# Side-chain changes in a minibinder against a single-stranded DNA-binding protein

The starting design is a 70-residue helical minibinder that lies across the strands of a single-stranded DNA-binding protein from Bacilli.

Target sequence: MINNVVLVGRLTKDPDIRNTQQGTTIASFTLAVNRNFKDQNGKREADFINCVAWRKTAELIENHVSKGQQIGVVGRVQTRSYDNQQGQKVFVTEIVVNELQFLESKGNRNQNNNQSNTDFSDPFGGTSIDISDDDLPFV

Starting design: SKEKRRFLIEQFEELREQAKQEKGEKAERFAEAFERMKEKVKKAKPFELKKAIRLLLRMMMLFQNFLENQ

Predicted complex (target, then binder):
């Protein structure tokens, strides 16, 4: 069944990091995702998307990602439910992240981008996909 | 897989269309890059599609930064 979401956005707060009794890392966070248009005052509204990551993806978030940082994710929409104290079933919709990209670590956000790191020079490194310099953005 | 390939093609085409709505040489270069990636994904082998997803994300992030600086 088709269930794929791709998002680019900024964390609204530092991620919430938890560990299960078995030692599995879980990261929860909210992405602010700007809409593709501005209102009549020139402001872009944002959607606030709940995200969760597990294991290695969660560890990357814990170690590299903080409030205000831009990240890209691919994941799937998942719902879960619980009963609240009034016996009502509450549904939560969230994105379960399976791919994560960030341009810089949380300790390096203010650094002028020296474009010399491997993330910019060859994001496809060693792939058999035929990529030319024109396939890479120059921004 | 076939589902992953279709997903990538649709994303690059949508990005290409968004880039074409912007003015300037940089926007044209983004649109050309998205079109070229769409065509490469059509020919990509299944094991290459994970790397194509990573590139999609990086290209989207760079394009989003361009849009925010317009």

Binder helix 3 sets I53, L57, M60 and M61 against a surface that includes target V6, V8, G72, V74, E99 and Q101. Helix 1 adds F7, while helix 2 meets the target's acidic C-terminal tail. All structures and outcomes here are computed predictions, not measurements.

Each variant is made from, and compared with, the best design so far, called the template. Changed positions belong to the binder, and the residues they touch belong to the target.

## 1. Q11F/M37W/E48N

Binder Q11 grazes target V6, M37 has no steady partner, and E48 hydrogen-bonds to the S128 backbone. Once Q11F/M37W/E48N is introduced, the predicted interaction weakens. No reliable pose emerges, so crowding by the two aromatic rings is only a possibility.

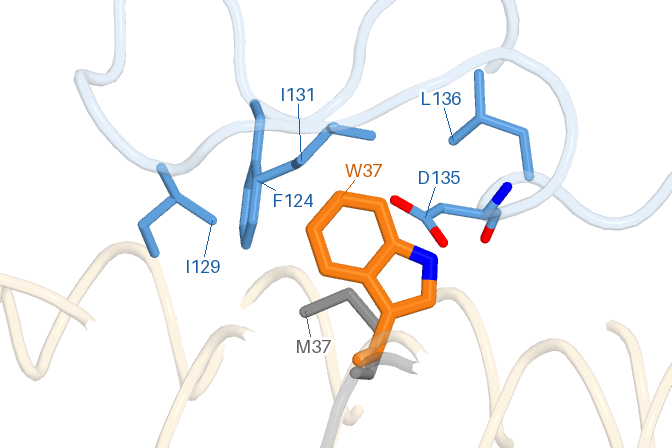
M37W overlaid on the template's pose near target I131 and L136, with the old side chain gray, the new orange and target residues blue. Dashes in these pictures mark polar contacts in a single prediction; the text follows the consensus of the predictions, so the two can differ.

## 2. F7M/L55M

F7 rests on N4, V6 and V74, and L55 on I131. Set against the template, F7M/L55M is a stronger predicted binder and is carried forward. M7 keeps only V6, while M55 adds L136. Binder A33 also reaches P137, and R58 forms a salt bridge with D133. Flexible methionine may accommodate the tail better, though neither change is isolated.

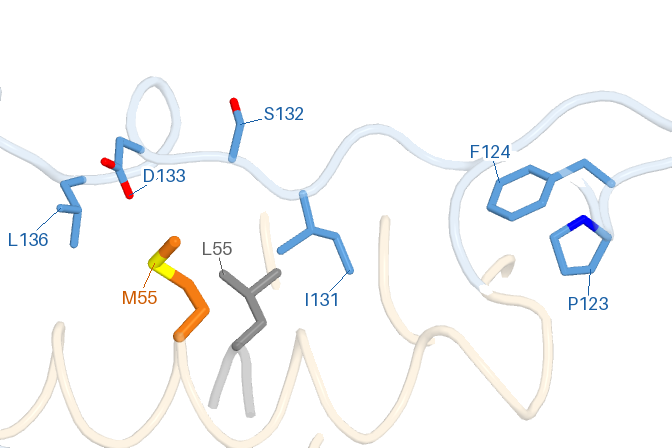
L55M with target I131, D133 and L136.

## 3. R29K/M60F

R29 lies against F138, and M60 against V6 and V8. R29K/M60F probably leaves the binder holding less tightly, according to the prediction. The pose is uncertain, but a rigid ring may be too bulky against the two valines.

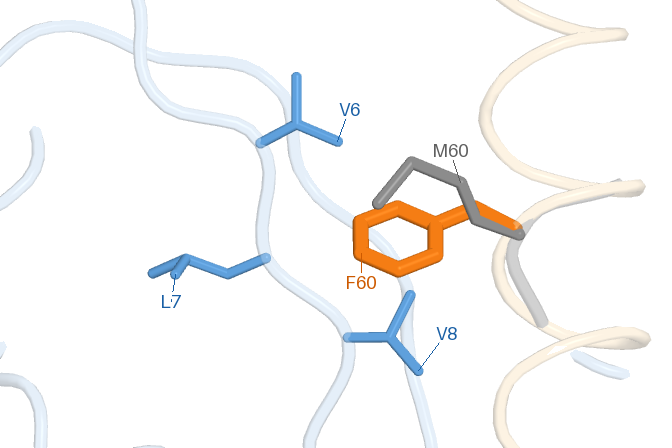
M60F with target V6, L7 and V8.

## 4. E3D/K26A/A44Q

E3 touches I2 and hydrogen-bonds to N4, K26 meets F138, and A44 brushes I129. If E3D/K26A/A44Q is made, binding is expected to be far poorer. Shortening two contacting side chains could remove support, but there is no dependable pose to confirm this.

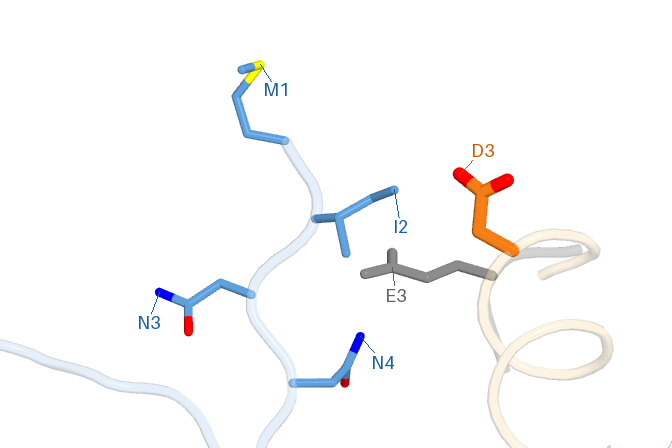
E3D overlaid on the template's pose near target I2 and N4.

## 5. Q11G/A33V/K51Y

Q11 contacts V6, A33 contacts P137, and K51 lies on I131, hydrogen-bonding to its backbone. Q11G/A33V/K51Y decreases the predicted affinity. In a shifted pose, G11 loses V6, V33 meets I129 and Y51 moves to P123. New bonds to target R10 apparently cannot offset lost packing on I131 and F138, and glycine may also destabilize helix 1.

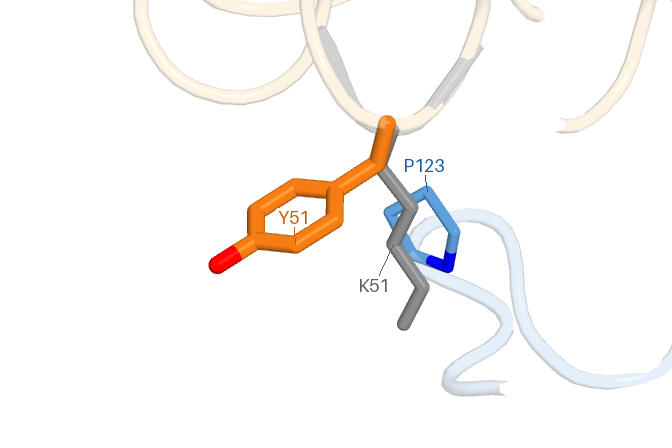
K51Y near target P123, with the old binder overlaid on the new pose.

## 6. K40R/M61I/L67V

K40 engages I129, D130 and D135, M61 covers the patch around V8 and L103, and L67 has no stable contact. Once K40R/M61I/L67V is introduced, the modelled interaction strengthens, giving a new template. The binder shifts, R40 releases the tail, and V67 grazes R44. I61 retains V8, Q70, I71 and L103, while binder L57 gains L100 and R58 gains L103. Together, the changes may seat helix 3 better on the strands.

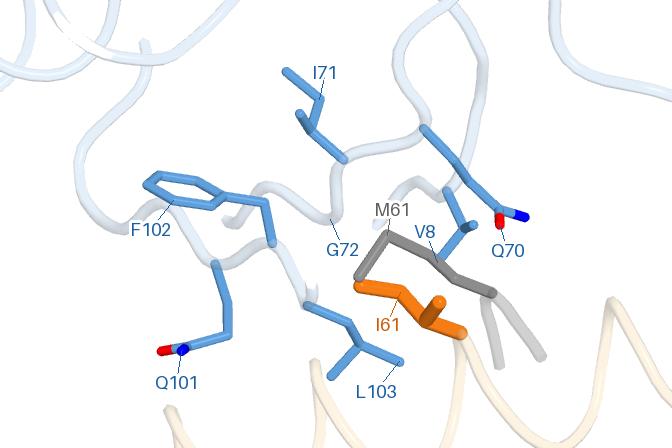
M61I with target V8, Q70, I71 and L103.

## 7. I53T/R58K

I53 leans on E99, and R58 on Q101 and L103. Compared with the template, I53T/R58K is a weaker predicted binder. The pose moves, yet both positions keep their partners and T53 adds V74, so the contacts do not explain the loss.

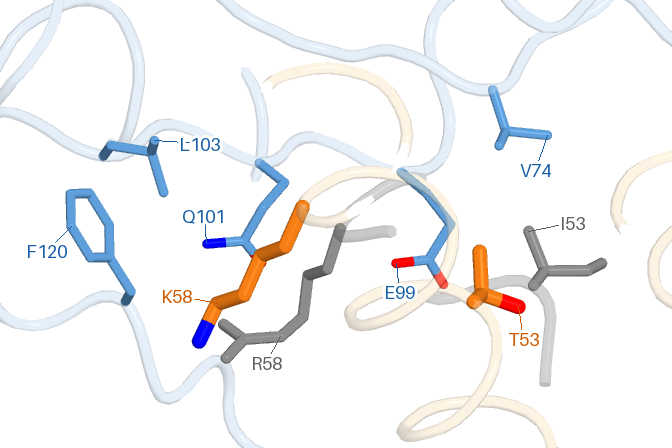
I53T/R58K with target V74, E99, Q101 and L103.

## 8. E48R/L57M/I61M

E48 is now unengaged, L57 spans G72 to V74 and E99 to Q101, and I61 covers the V8 patch. E48R/L57M/I61M is predicted to leave the binder holding far less tightly, without a trustworthy pose. Methionine at 61 is compatible with earlier templates, which casts more suspicion on L57M or E48R.

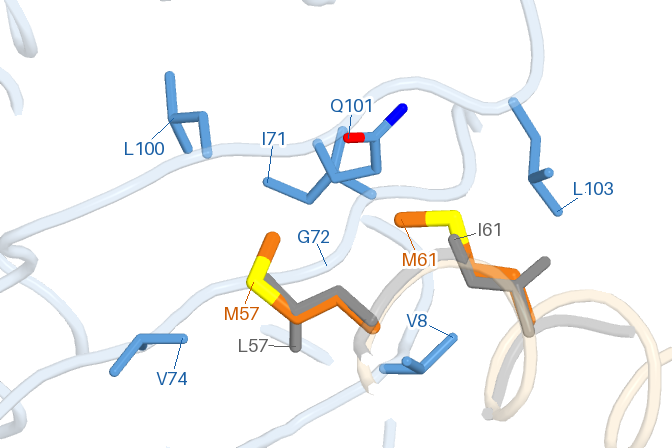
L57M/I61M with target V8, G72, V74 and Q101.

## 9. R29F/E48D

Neither R29 nor E48 contacts the target steadily. If R29F/E48D is made, computed binding is much poorer. F29 finds P123 and F124, and D48 finds P137, but the displaced binder loses the contacts of Q11 with V6, L57 with L100 and R58 with Q101. Tail contacts may be a poor exchange for strand packing.

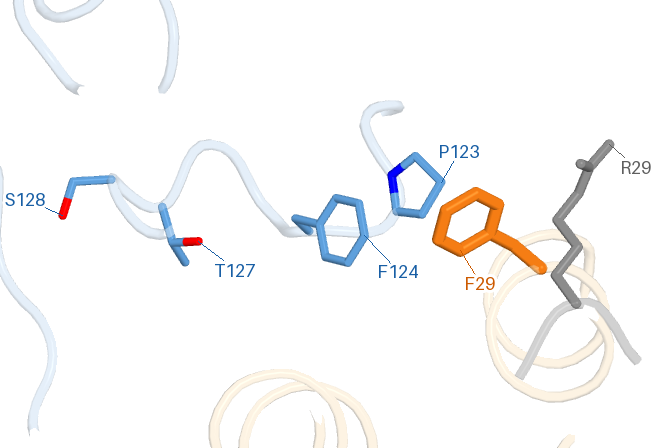
R29F with target P123 and F124.

## 10. R29E/K51T

R29 and K51 both lack a regular partner. R29E/K51T leaves the predicted affinity about the same. E29 stays free and T51 skims I131, suggesting that these side chains matter little here. The shifted pose also loses the L57 contact with L100 and the R58 contact with Q101, so those losses alone cannot explain variant 9.

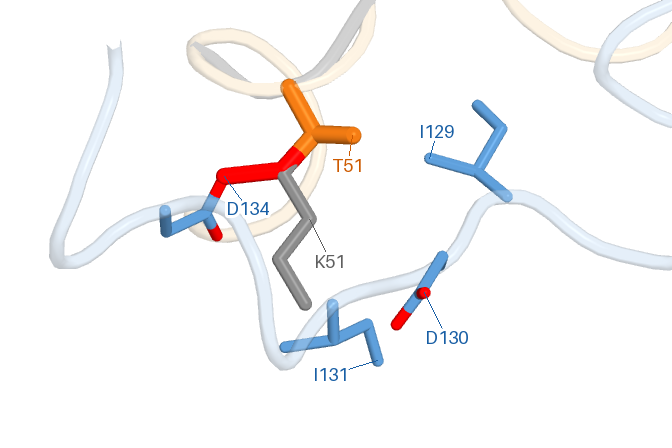
K51T near target I131, with the old binder overlaid on the new pose.

## 11. K26F/A33V

K26 makes no lasting contact, and A33 touches I129. Once K26F/A33V is introduced, the modelled interaction persists essentially unaltered, and the template stays. F26 reaches P123 and F124 while V33 loses I129, perhaps an even trade along the tail.

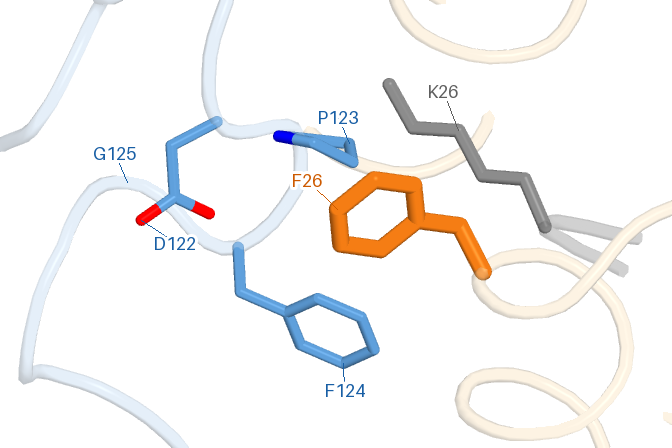
K26F with target P123 and F124.

## 12. R6F/R54A

R6 only brushes I2, and R54 lies against Q101. R6F/R54A is a stronger predicted binder than the template and replaces it. F6 has no steady partner, while A54 keeps Q101 and adds T118. Small, helix-favoring alanine may ease the approach of helix 3, but the contacts change little and the credit cannot be divided.

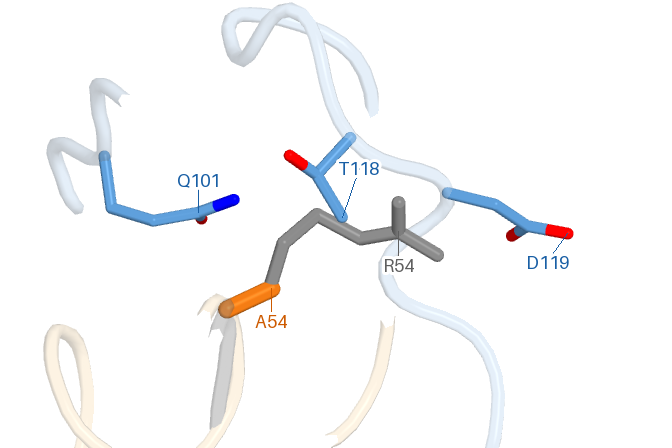
R54A near target Q101 and T118, with the old binder overlaid on the new pose.

## 13. E48L/L57I

E48 is free, whereas L57 bridges the strands bearing G72 and Q101. In the prediction, E48L/L57I leaves the binder attached far less tightly. The pose shifts and L48 meets F138, but I57 loses V73, E99 and L100, and binder R58 and L62 both leave L103. Isoleucine branches closer to the backbone than leucine and probably fits this site poorly.

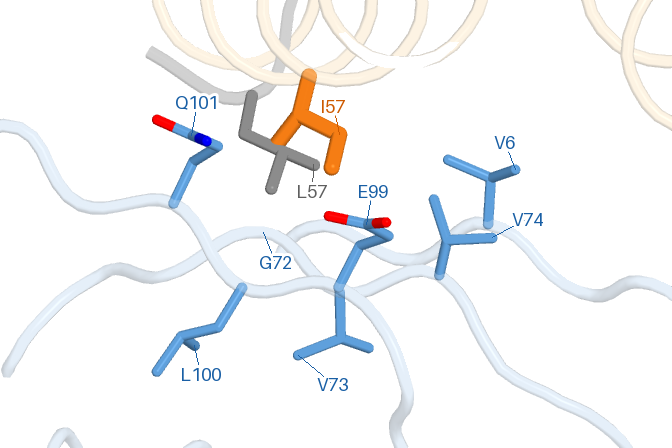
L57I with target G72, V73, V74, E99, L100 and Q101.

## 14. E48L/R58K

E48 has no partner, while R58 touches Q101, L103 and F120 and hydrogen-bonds to the F102 backbone. If E48L/R58K is made, binding is expected to be comparable, and the template is retained. In the adjusted pose, L48 meets F124, and K58 preserves the packing while bonding to the D119 backbone instead. This tolerance points to L57I as the liability in variant 13.

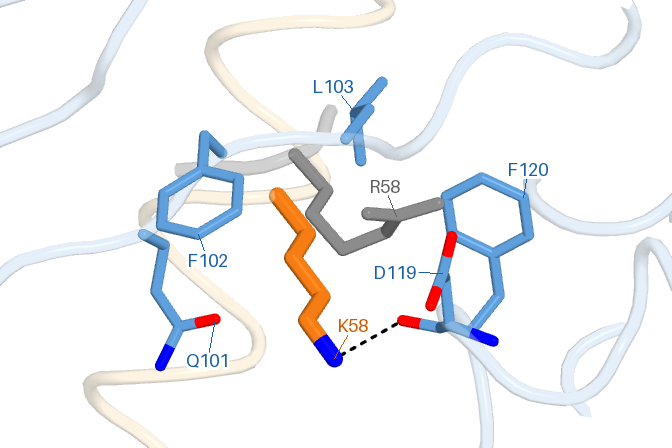
R58K with target Q101, L103, D119 and F120.

## 15. M60A/L62Y

M60 sits on V6 and V8, and L62 on L103. M60A/L62Y increases the predicted affinity and becomes the template. A60 just grazes V8, and Y62 holds L103 while adding F124. Binder F6, L56 and I61 gain I2, V6 and G72, respectively. Less bulk at 60 may let neighbors settle closer while the ring extends the interface, although neither change is tested alone.

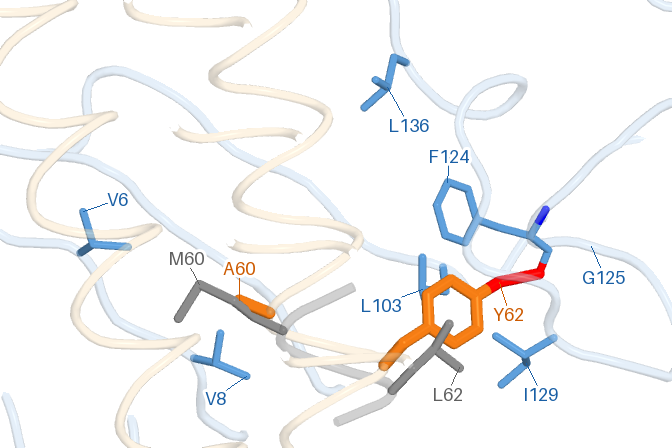
M60A/L62Y with target V6, V8, L103 and F124.

## 16. I53T/R58K

On this template, I53 still meets E99, and R58 meets Q101 and L103. Once I53T/R58K is introduced, the computed interaction weakens. T53 keeps E99, K58 trades L103 for F120, and binder M7 loses V74 as the pose moves. Because R58K is tolerated in variant 14, the smaller, more polar threonine is the likelier cause.

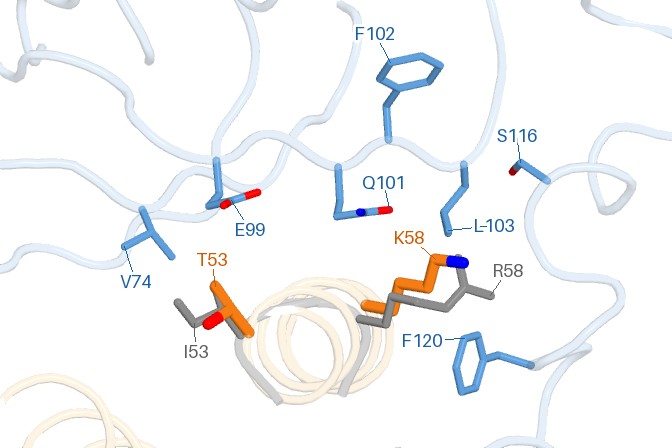
I53T/R58K with target E99, Q101, L103 and F120.

## 17. E48L/I53T

E48 now touches F138, and I53 rests on E99. Set against the template, E48L/I53T is a weaker predicted binder. L48 disengages and T53 keeps E99, while the shifted binder loses the contacts of F6 with I2 and M7 with V74. Every variant containing I53T falls behind, suggesting that hydrophobic bulk here helps position the binder.

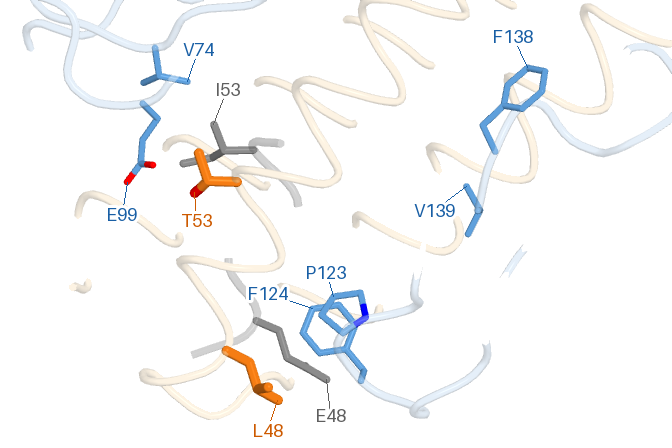
E48L/I53T with target V74, E99 and F138.

## 18. Q11L/L57I/R58K

Q11 contacts V6, L57 occupies its site across the strands, and R58 touches Q101 and L103. Q11L/L57I/R58K is predicted to leave the binder holding far less tightly. L11 retains V6 in the altered pose, but I57 loses V73 and L100, K58 loses L103, and binder L56 leaves V6. Side-chain shape at 57 again seems the most plausible cause.

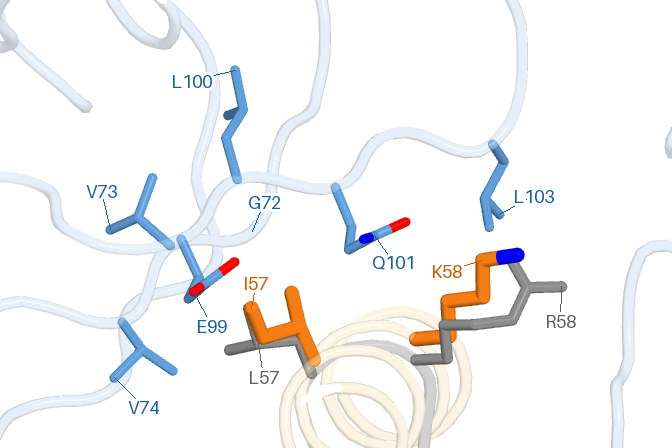
L57I/R58K with target V73, L100, Q101 and L103.

## What the target favors

The best design is variant 15, which carries R6F/F7M/K40R/R54A/L55M/M60A/M61I/L62Y/L67V. It is predicted to bind far better than the starting design, with a confidently modelled interface.

Final design: SKEKRFMLIEQFEELREQAKQEKGEKAERFAEAFERMKERVKKAKPFELKKAIAMLLRMAIYFQNFVENQ

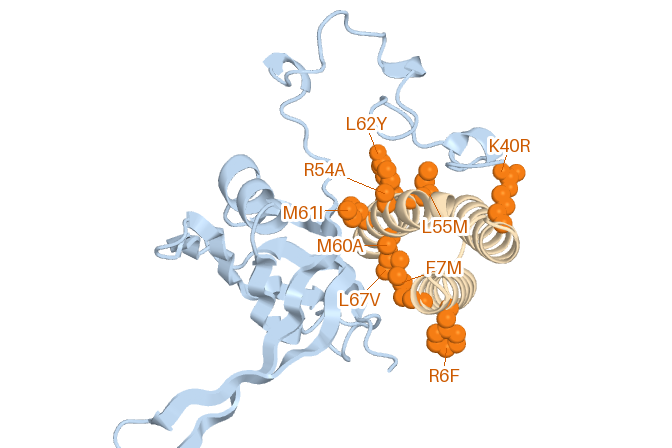
The final complex, with the target pale blue, the binder pale orange and side chains that differ from the start as orange spheres.

The predictions favor a largely hydrophobic helix 3 face seated on the target's strands. Its center is leucine at 57, over target G72 to V74 and E99 to Q101, flanked by isoleucines at 53 and 61. Small residues at 54 and 60 and tyrosine at 62 accompany improvements, as do methionines at 7 and 55, though always alongside other changes. Position 58 suits a long basic side chain against target Q101 and L103. At the polar rim, binder K50 pairs with target E99, and binder N65 hydrogen-bonds to target Q70.

The predictions disfavor variants with isoleucine or methionine at 57, threonine at 53 or phenylalanine at 60, with the evidence firmest for L57I and I53T. Contacts with the target's tail rearrange from pose to pose, and adding aromatic residues at binder positions 26, 29 or 51 to meet it brings no predicted gain in the combinations tried.